# Side-chain swaps in a minibinder for mannose-1-phosphate guanylyltransferase 1

The target is mannose-1-phosphate guanylyltransferase 1.

Target sequence: MAEAKQKMRATYPEPRKEPPEPLTVEKPWGRFIQYVLNEPVTVKILEVKAGEQTSLQSHRHRSELWVALDDGACVEIEGRILRPQPMEMVFIPQGAKHRLIGEDKTYRVLEISFGYFDEDDIIRYEDKYGRIS

Starting binder: HEEEEEEEEAEENERAYAILAAIAAALEALLEALREEGNEEEEELQRALEYILWALRRIMRDLREEMQQQ

The two are predicted to dock like this:
């Protein structure tokens, strides 16, 4: 029992001695800047360009909290459209279909993810840019 | 006007910074309270909060540097 709990925590890399370096990933809809990955949270800034959108996707093994940092944020979650104002939060439950939509403004969202990242965990349902899972 | 766009961008970055700072301050207070309790079952939560705070502080530093590039 206790050994299994310790081993589950030990399957992650040992704690870093220094802060991780941010990783910027360019996308057709904008970019994200990843500050922390699987420790055991993931923290990113998502920048969504006006007129663009992320894929409609879900995650089997994580949930996400999005905090709007700018005006113009537009969130689709399970078919509902929300337009959080700056500082307002949207919680994405595990398994929920979601995307960010750029309307007339480019905006930034803080994303805090709980659970673990696995590239095979993403299910894409719609993708404006032809990136089909 | 170009001057209006620059002022709007500066205001947006200042607001984003203030939002991040408020979140960081709340998480710092929570982390301090958890550490005072000393509950070992909360070690994973404490570690997660430490990493979130490191990310927030780095994001805030990057924003501050961007705002100083005028």

All structures and binding effects described here are computed predictions, and none has been measured.

## Trial 1

What does D62S, in the binder's second helix, do to the starting design?

Prediction: The calculation disfavors it. Asp62 hydrogen-bonds to the target's Tyr35, and the variant has no reliable binding pose. Serine is shorter and uncharged, so it probably cannot replace the carboxylate as a partner for the tyrosine hydroxyl. The starting design remains the incumbent, the best so far.

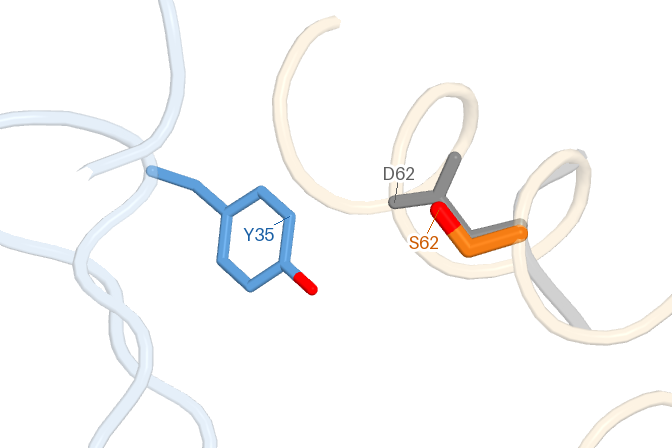
D62S beside the target's Tyr35, with the old side chain gray, the new one orange and target residues blue. Throughout, dashed lines are the polar contacts of just the one model drawn; the description keeps to bonds found in a majority of the models.

## Trial 2

How does R15M/R47Y compare with the incumbent?

Prediction: The pair is disfavored. Binder Arg15 forms a salt bridge with target Asp71 and rests against Pro86, while binder Arg47 only grazes target Pro15 and Glu39. Methionine offers no comparable polar bonding, and tyrosine adds a rigid ring. The variant's placement is uncertain, and either swap could be responsible.

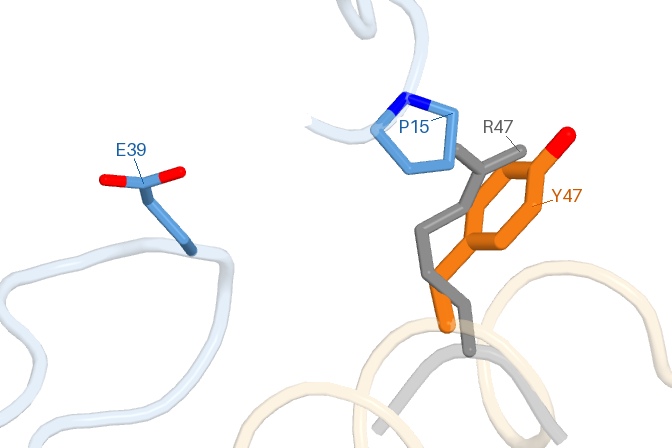
R47Y with the target's Pro15 and Glu39.

## Trial 3

What follows from E40P, in the loop between the binder's helices?

Prediction: The calculation is essentially indifferent. Neither Glu40 nor Pro40 makes lasting contact with the target, and the loop appears to tolerate proline's restricted backbone. The swap is not kept.

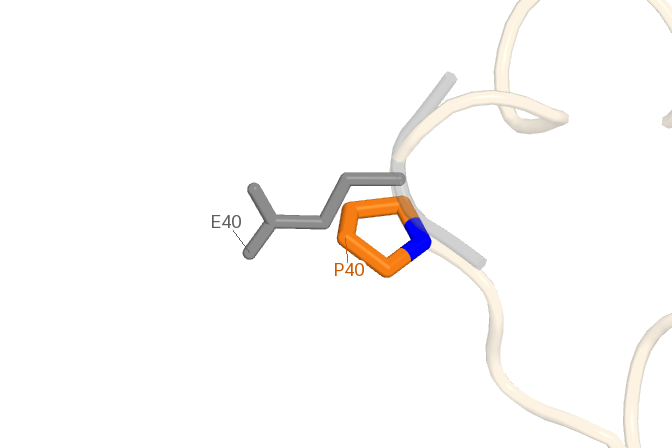
E40P, with no target residue near enough to draw.

## Trial 4

How does I19F/I59M, one swap in each helix, fare?

Prediction: It is strongly disfavored. Binder Ile19 nestles among target Leu69, Pro86 and Met87, and binder Ile59 lies against target Tyr35 and Ile45. Both replacements are hydrophobic, yet no dependable pose emerges. Shape may matter at one or both sites.

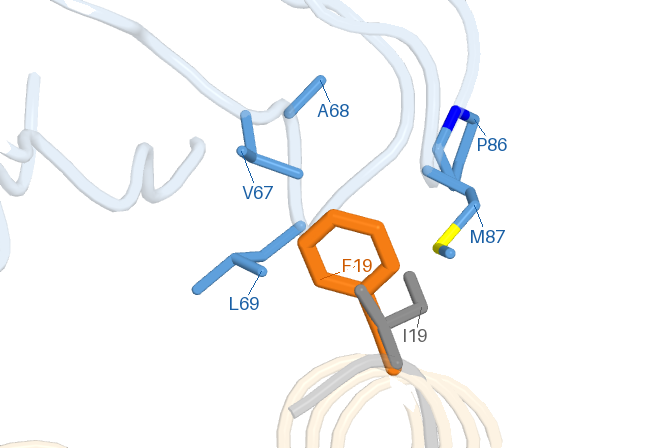
I19F, overlaid on the earlier design's pose, with target Val67, Ala68, Leu69, Pro86 and Met87.

## Trial 5

What happens with E12K/R15Q in the first helix?

Prediction: The calculation favors this pair. Binder Glu12 sits near the like-charged target Asp70, whereas Lys12 settles against that residue, presumably relieving repulsion. Binder Gln15 gives up arginine's salt bridge to target Asp71, but hydrogen-bonds to the Leu69 backbone and still touches Pro86. The bridge is thus dispensable here, although the credit cannot be divided between the swaps. Both enter the incumbent.

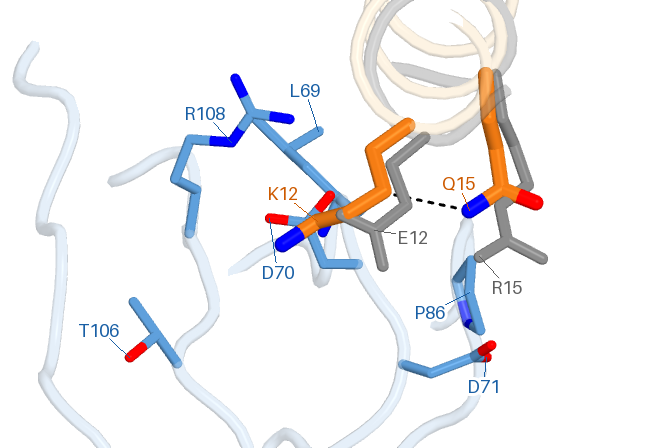
E12K/R15Q with target Leu69, Asp70, Asp71, Pro86, Thr106 and Arg108.

## Trial 6

How does the incumbent respond to I52A/R58Q in the second helix?

Prediction: This variant is disfavored. Binder Ile52 lies against target Val41 and Ile112, but alanine only brushes Val41 and Val43. Binder Gln58 keeps arginine's contact with target Tyr35 while losing Pro22 and the salt bridge to Glu21.

Nearby, binder Tyr51 loses target Val36 and its hydrogen bond to Glu39, and meets Pro40 instead, while binder Trp54 picks up Val36. These shifts apparently fail to make up for the lost packing and charge pairing.

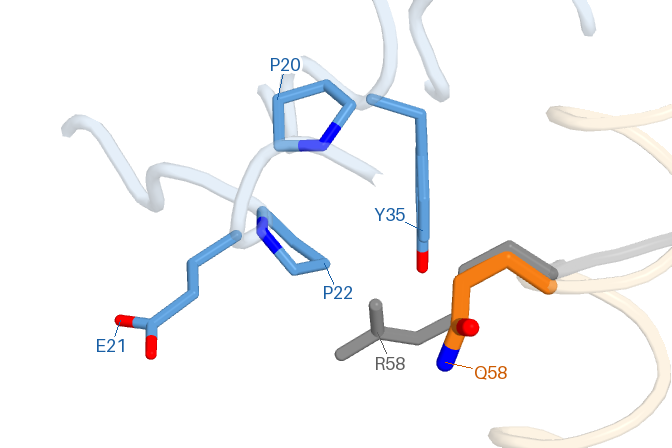
R58Q with target Pro20, Glu21, Pro22 and Tyr35.

## Trial 7

What is the effect of I59L alone?

Prediction: The calculation strongly disfavors it. Binder Ile59 fits against target Tyr35 and Ile45, and with leucine the complex cannot be modelled with confidence. The two side chains have the same size but branch at different carbons, which suggests that this patch on the target's strands selects for shape.

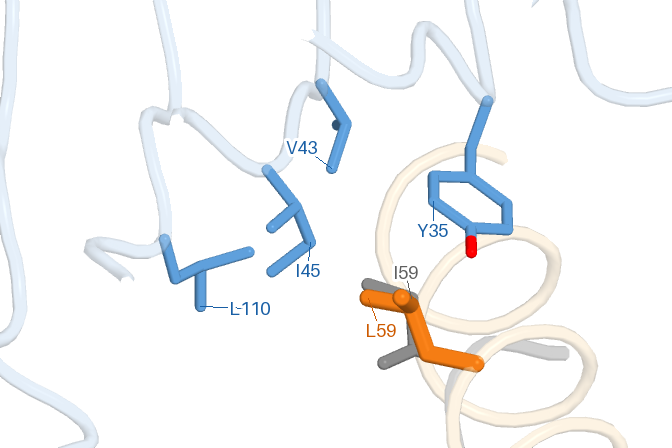
I59L with target Tyr35, Val43, Ile45 and Leu110.

## Trial 8

Where does R47W/W54H stand against the incumbent?

Prediction: It is heavily disfavored. Binder Arg47 only skims target Tyr12, but binder Trp54 spreads across target Arg16, Glu18, Pro19 and Pro20. Proline rings pair well with broad aromatic faces, so the smaller, more polar histidine is a plausible cause. With no reliable pose, the bulk added at 47 cannot be excluded.

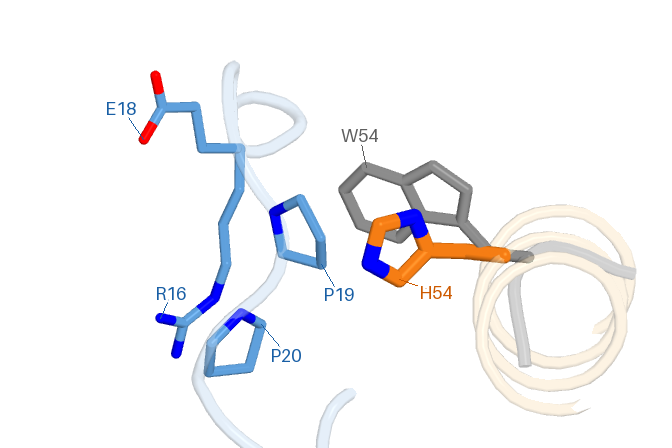
W54H with target Arg16, Glu18, Pro19 and Pro20.

## Trial 9

What comes of swapping two neighbors, R58E/I59Y?

Prediction: The calculation disfavors them by a wide margin, and the binder's position becomes uncertain. Binder Arg58 pairs with target Glu21 and leans on Pro22 and Tyr35, so glutamate could turn attraction into repulsion. Tyrosine at 59 may also crowd target Tyr35 and Ile45, where isoleucine fits.

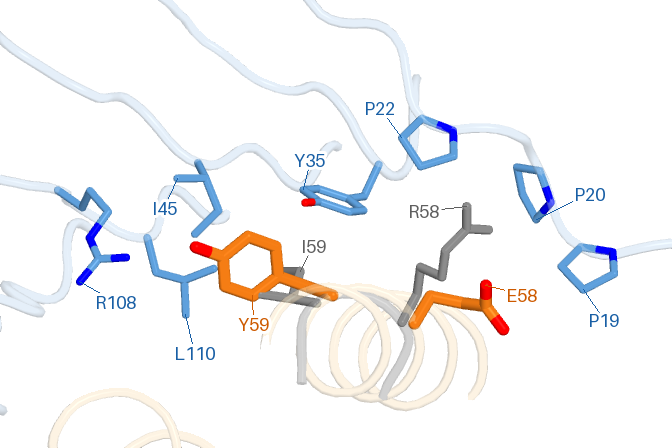
R58E/I59Y, overlaid on the earlier design's pose, with target Pro19, Pro20, Pro22, Tyr35, Ile45, Arg108 and Leu110.

## Trial 10

How does R47K/A55Q fare?

Prediction: This combination is strongly disfavored and yields no convincing pose. Lysine preserves the charge of binder Arg47, which hardly reaches target Tyr12. Binder Ala55, however, sits snugly against target Tyr35 and Val43. A long, polar glutamine in that space is the likelier problem, though it is not tested alone.

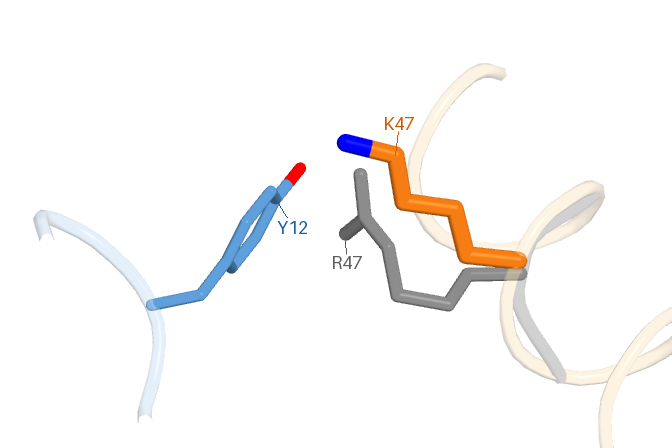
R47K, overlaid on the earlier design's pose, with target Tyr12.

## Trial 11

What does the calculation make of Y51I/I59F?

Prediction: It strongly disfavors the pair. Binder Tyr51 contacts target Arg16, Val36 and Glu39, and hydrogen-bonds to the last. Isoleucine lacks both the ring and the hydroxyl, while phenylalanine at 59 may fit poorly against target Tyr35 and Ile45. No trustworthy pose is available to tell these effects apart.

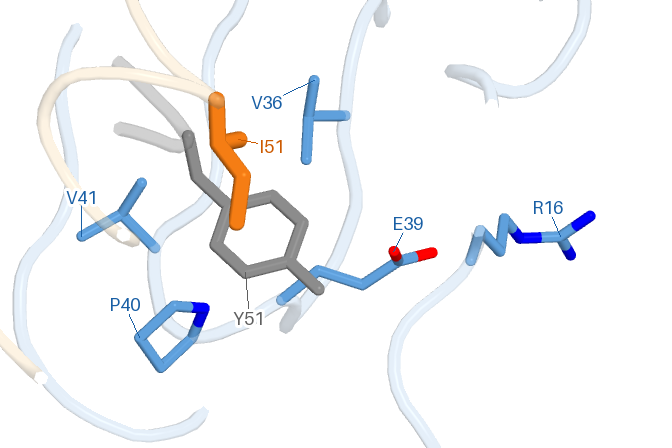
Y51I with target Arg16, Val36, Glu39, Pro40 and Val41.

## Trial 12

What happens with Y51W on its own?

Prediction: The swap is strongly favored. Binder Trp51 loses tyrosine's hydrogen bond to target Glu39, but still touches Arg16, Val36 and Glu39 and now reaches Pro19 and Pro20. Binder Trp54 meanwhile leaves target Arg16 and gains Tyr35 and Val36. The two indoles span the proline-rich loop and the adjacent strand, and that broader packing seems to outweigh the lost bond. Trp51 joins the incumbent.

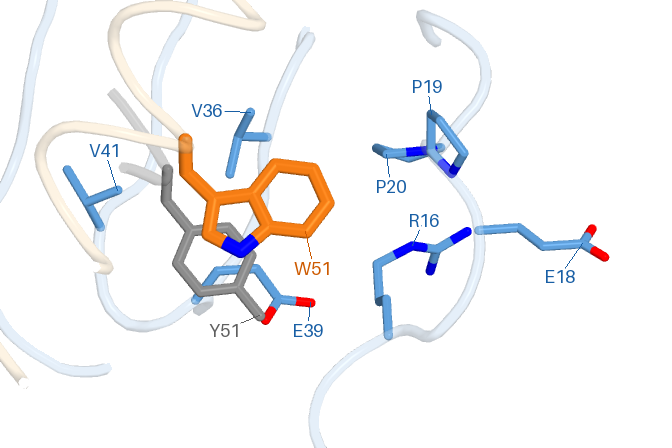
Y51W with target Arg16, Glu18, Pro19, Pro20, Val36, Glu39 and Val41.

## Trial 13

How does K12L/I59L compare with this incumbent?

Prediction: It is sharply disfavored, with no settled pose. Leucine at 12 removes the binder's positive charge beside target Asp70, and leucine at 59 reshapes the contact with target Tyr35 and Ile45. I59L is costly by itself in trial 7, so little can be concluded about K12L.

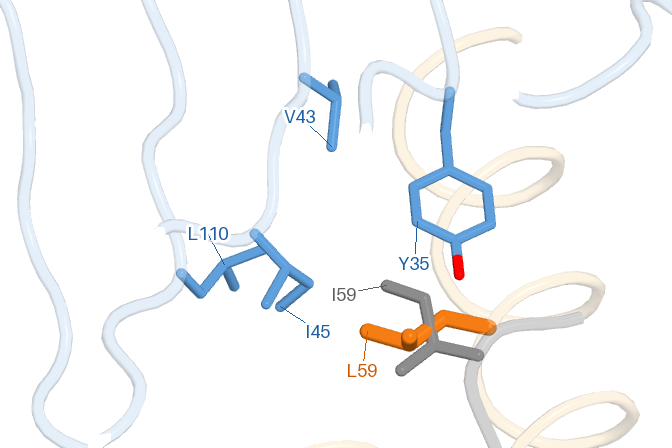
I59L with target Tyr35, Val43, Ile45 and Leu110.

## Trial 14

What is the outcome of A16L/I52M?

Prediction: The calculation weighs heavily against it. Binder Ala16 lightly touches target Leu69 and Arg108, and there may be no room for leucine. Methionine is longer and more flexible than binder Ile52, and may sit less well against target Val41 and Ile112. Both explanations are tentative because the pose is unresolved.

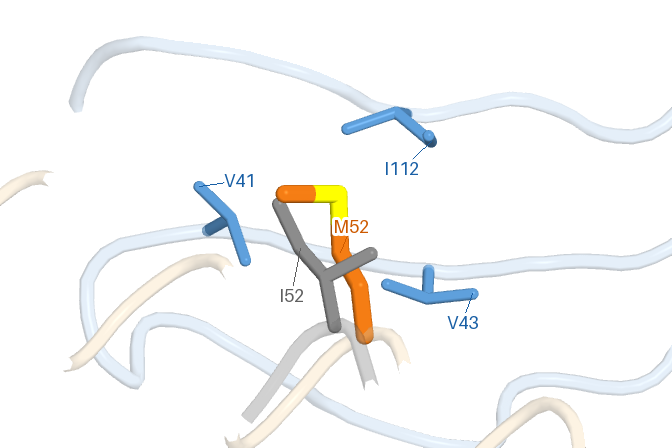
I52M with target Val41, Val43 and Ile112.

## Trial 15

What does R47I/A55D do?

Prediction: These swaps are strongly disfavored, leaving no credible pose. In the incumbent, binder Arg47 rests on target Pro15 and binder Ala55 on target Val43. Aspartate would press a charge against a hydrocarbon surface, which is usually costly, although isoleucine at 47 may contribute too.

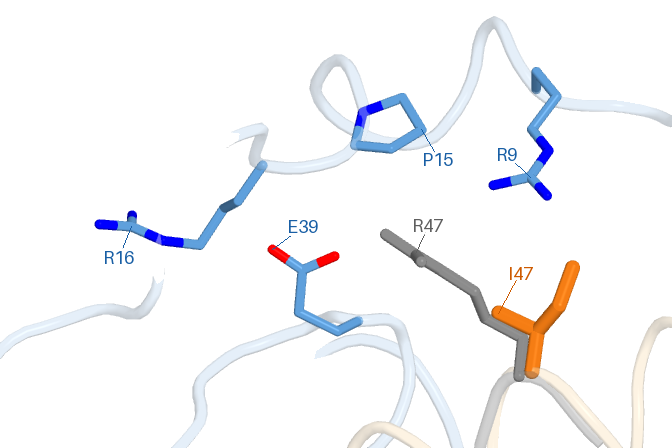
R47I, overlaid on the earlier design's pose, with target Arg9, Pro15, Arg16 and Glu39.

## Trial 16

How does I19V/L20F, in the first helix, fare?

Prediction: The calculation strongly disfavors it and cannot place the binder reliably. Binder Ile19 contacts target Leu69, Pro86 and Met87, and binder Leu20 shares Leu69. Valine may leave a gap while phenylalanine crowds the same patch, but their separate effects are unknown.

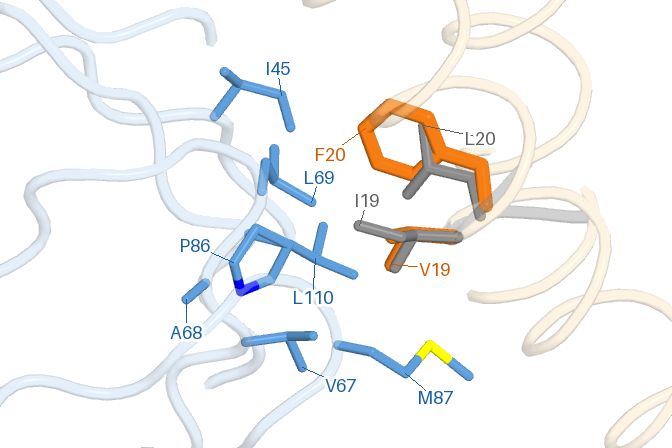
I19V/L20F with target Ile45, Val67, Ala68, Leu69, Pro86, Met87 and Leu110.

## Trial 17

What follows from A10Y/A48S, one swap in each helix?

Prediction: The pair is favored by the calculation. Binder position 10 has no persistent target contact as either alanine or tyrosine. Binder Ser48 sits against target Val41, which alanine only grazes. That closer fit may help, but the contacts explain the gain only weakly and neither swap is isolated. Both are kept.

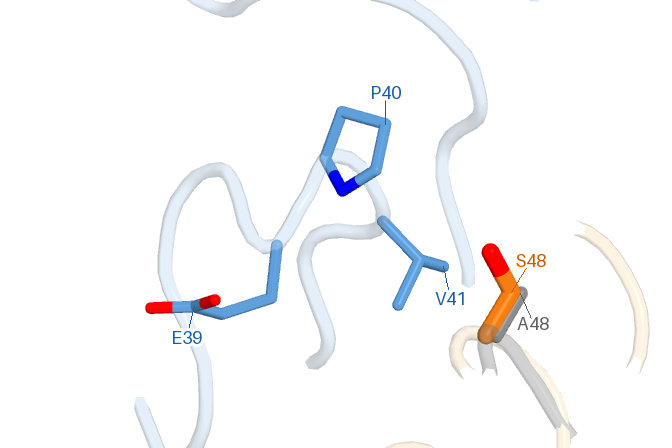
A48S with target Glu39, Pro40 and Val41.

## The resulting design

The best design overall carries A10Y/E12K/R15Q/A48S/Y51W. The calculation strongly favors it over the start and models its interface with confidence.

Final binder: HEEEEEEEEYEKNEQAYAILAAIAAALEALLEALREEGNEEEEELQRSLEWILWALRRIMRDLREEMQQQ

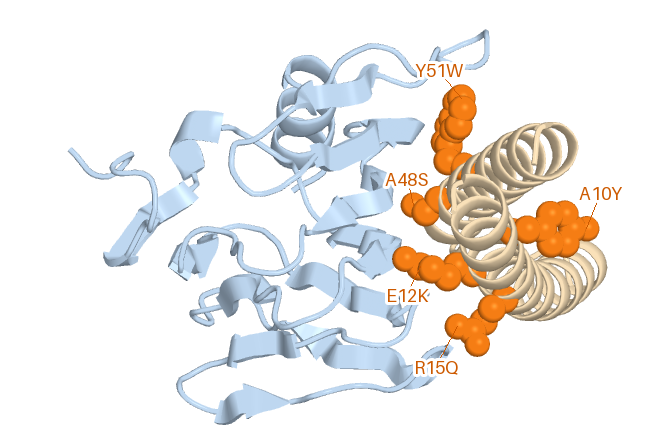
The final complex, with the target pale blue, the binder pale orange and side chains that differ from the start as orange spheres.

## What this target wants from a binder

The predictions favor large aromatic side chains at binder positions 51 and 54, where two tryptophans cover target Pro19, Pro20 and Val36. Y51W is the only gain traced to a single swap.

Against the target's strands, they favor compact hydrophobic residues on the binder's second helix: Ile52 against Val41 and Ile112, Ala55 against Val43, Leu56 against Leu110, and Ile59 against Tyr35 and Ile45. Binder Arg58 and Asp62 also engage target Tyr35, by packing and hydrogen bonding respectively, and a small serine at 48 meets target Val41.

On the first helix, binder Ile19, Leu20 and Ile23 cover the hydrophobic patch around target Val67 and Leu69. Polar residues suit its edge. Binder Lys12 lies beside target Asp70 and hydrogen-bonds to the Thr106 backbone, binder Asn13 bonds to target Arg108, and binder Gln15 bonds to the target's Leu69 backbone.

The clearest swaps to avoid are I59L and D62S, each disfavored alone. On evidence from paired swaps only, the predictions also argue against an acid at 12 or 58, larger polar residues at 55, loss of the large rings at 51 and 54, and reshaping the side chains at 19, 20 and 52.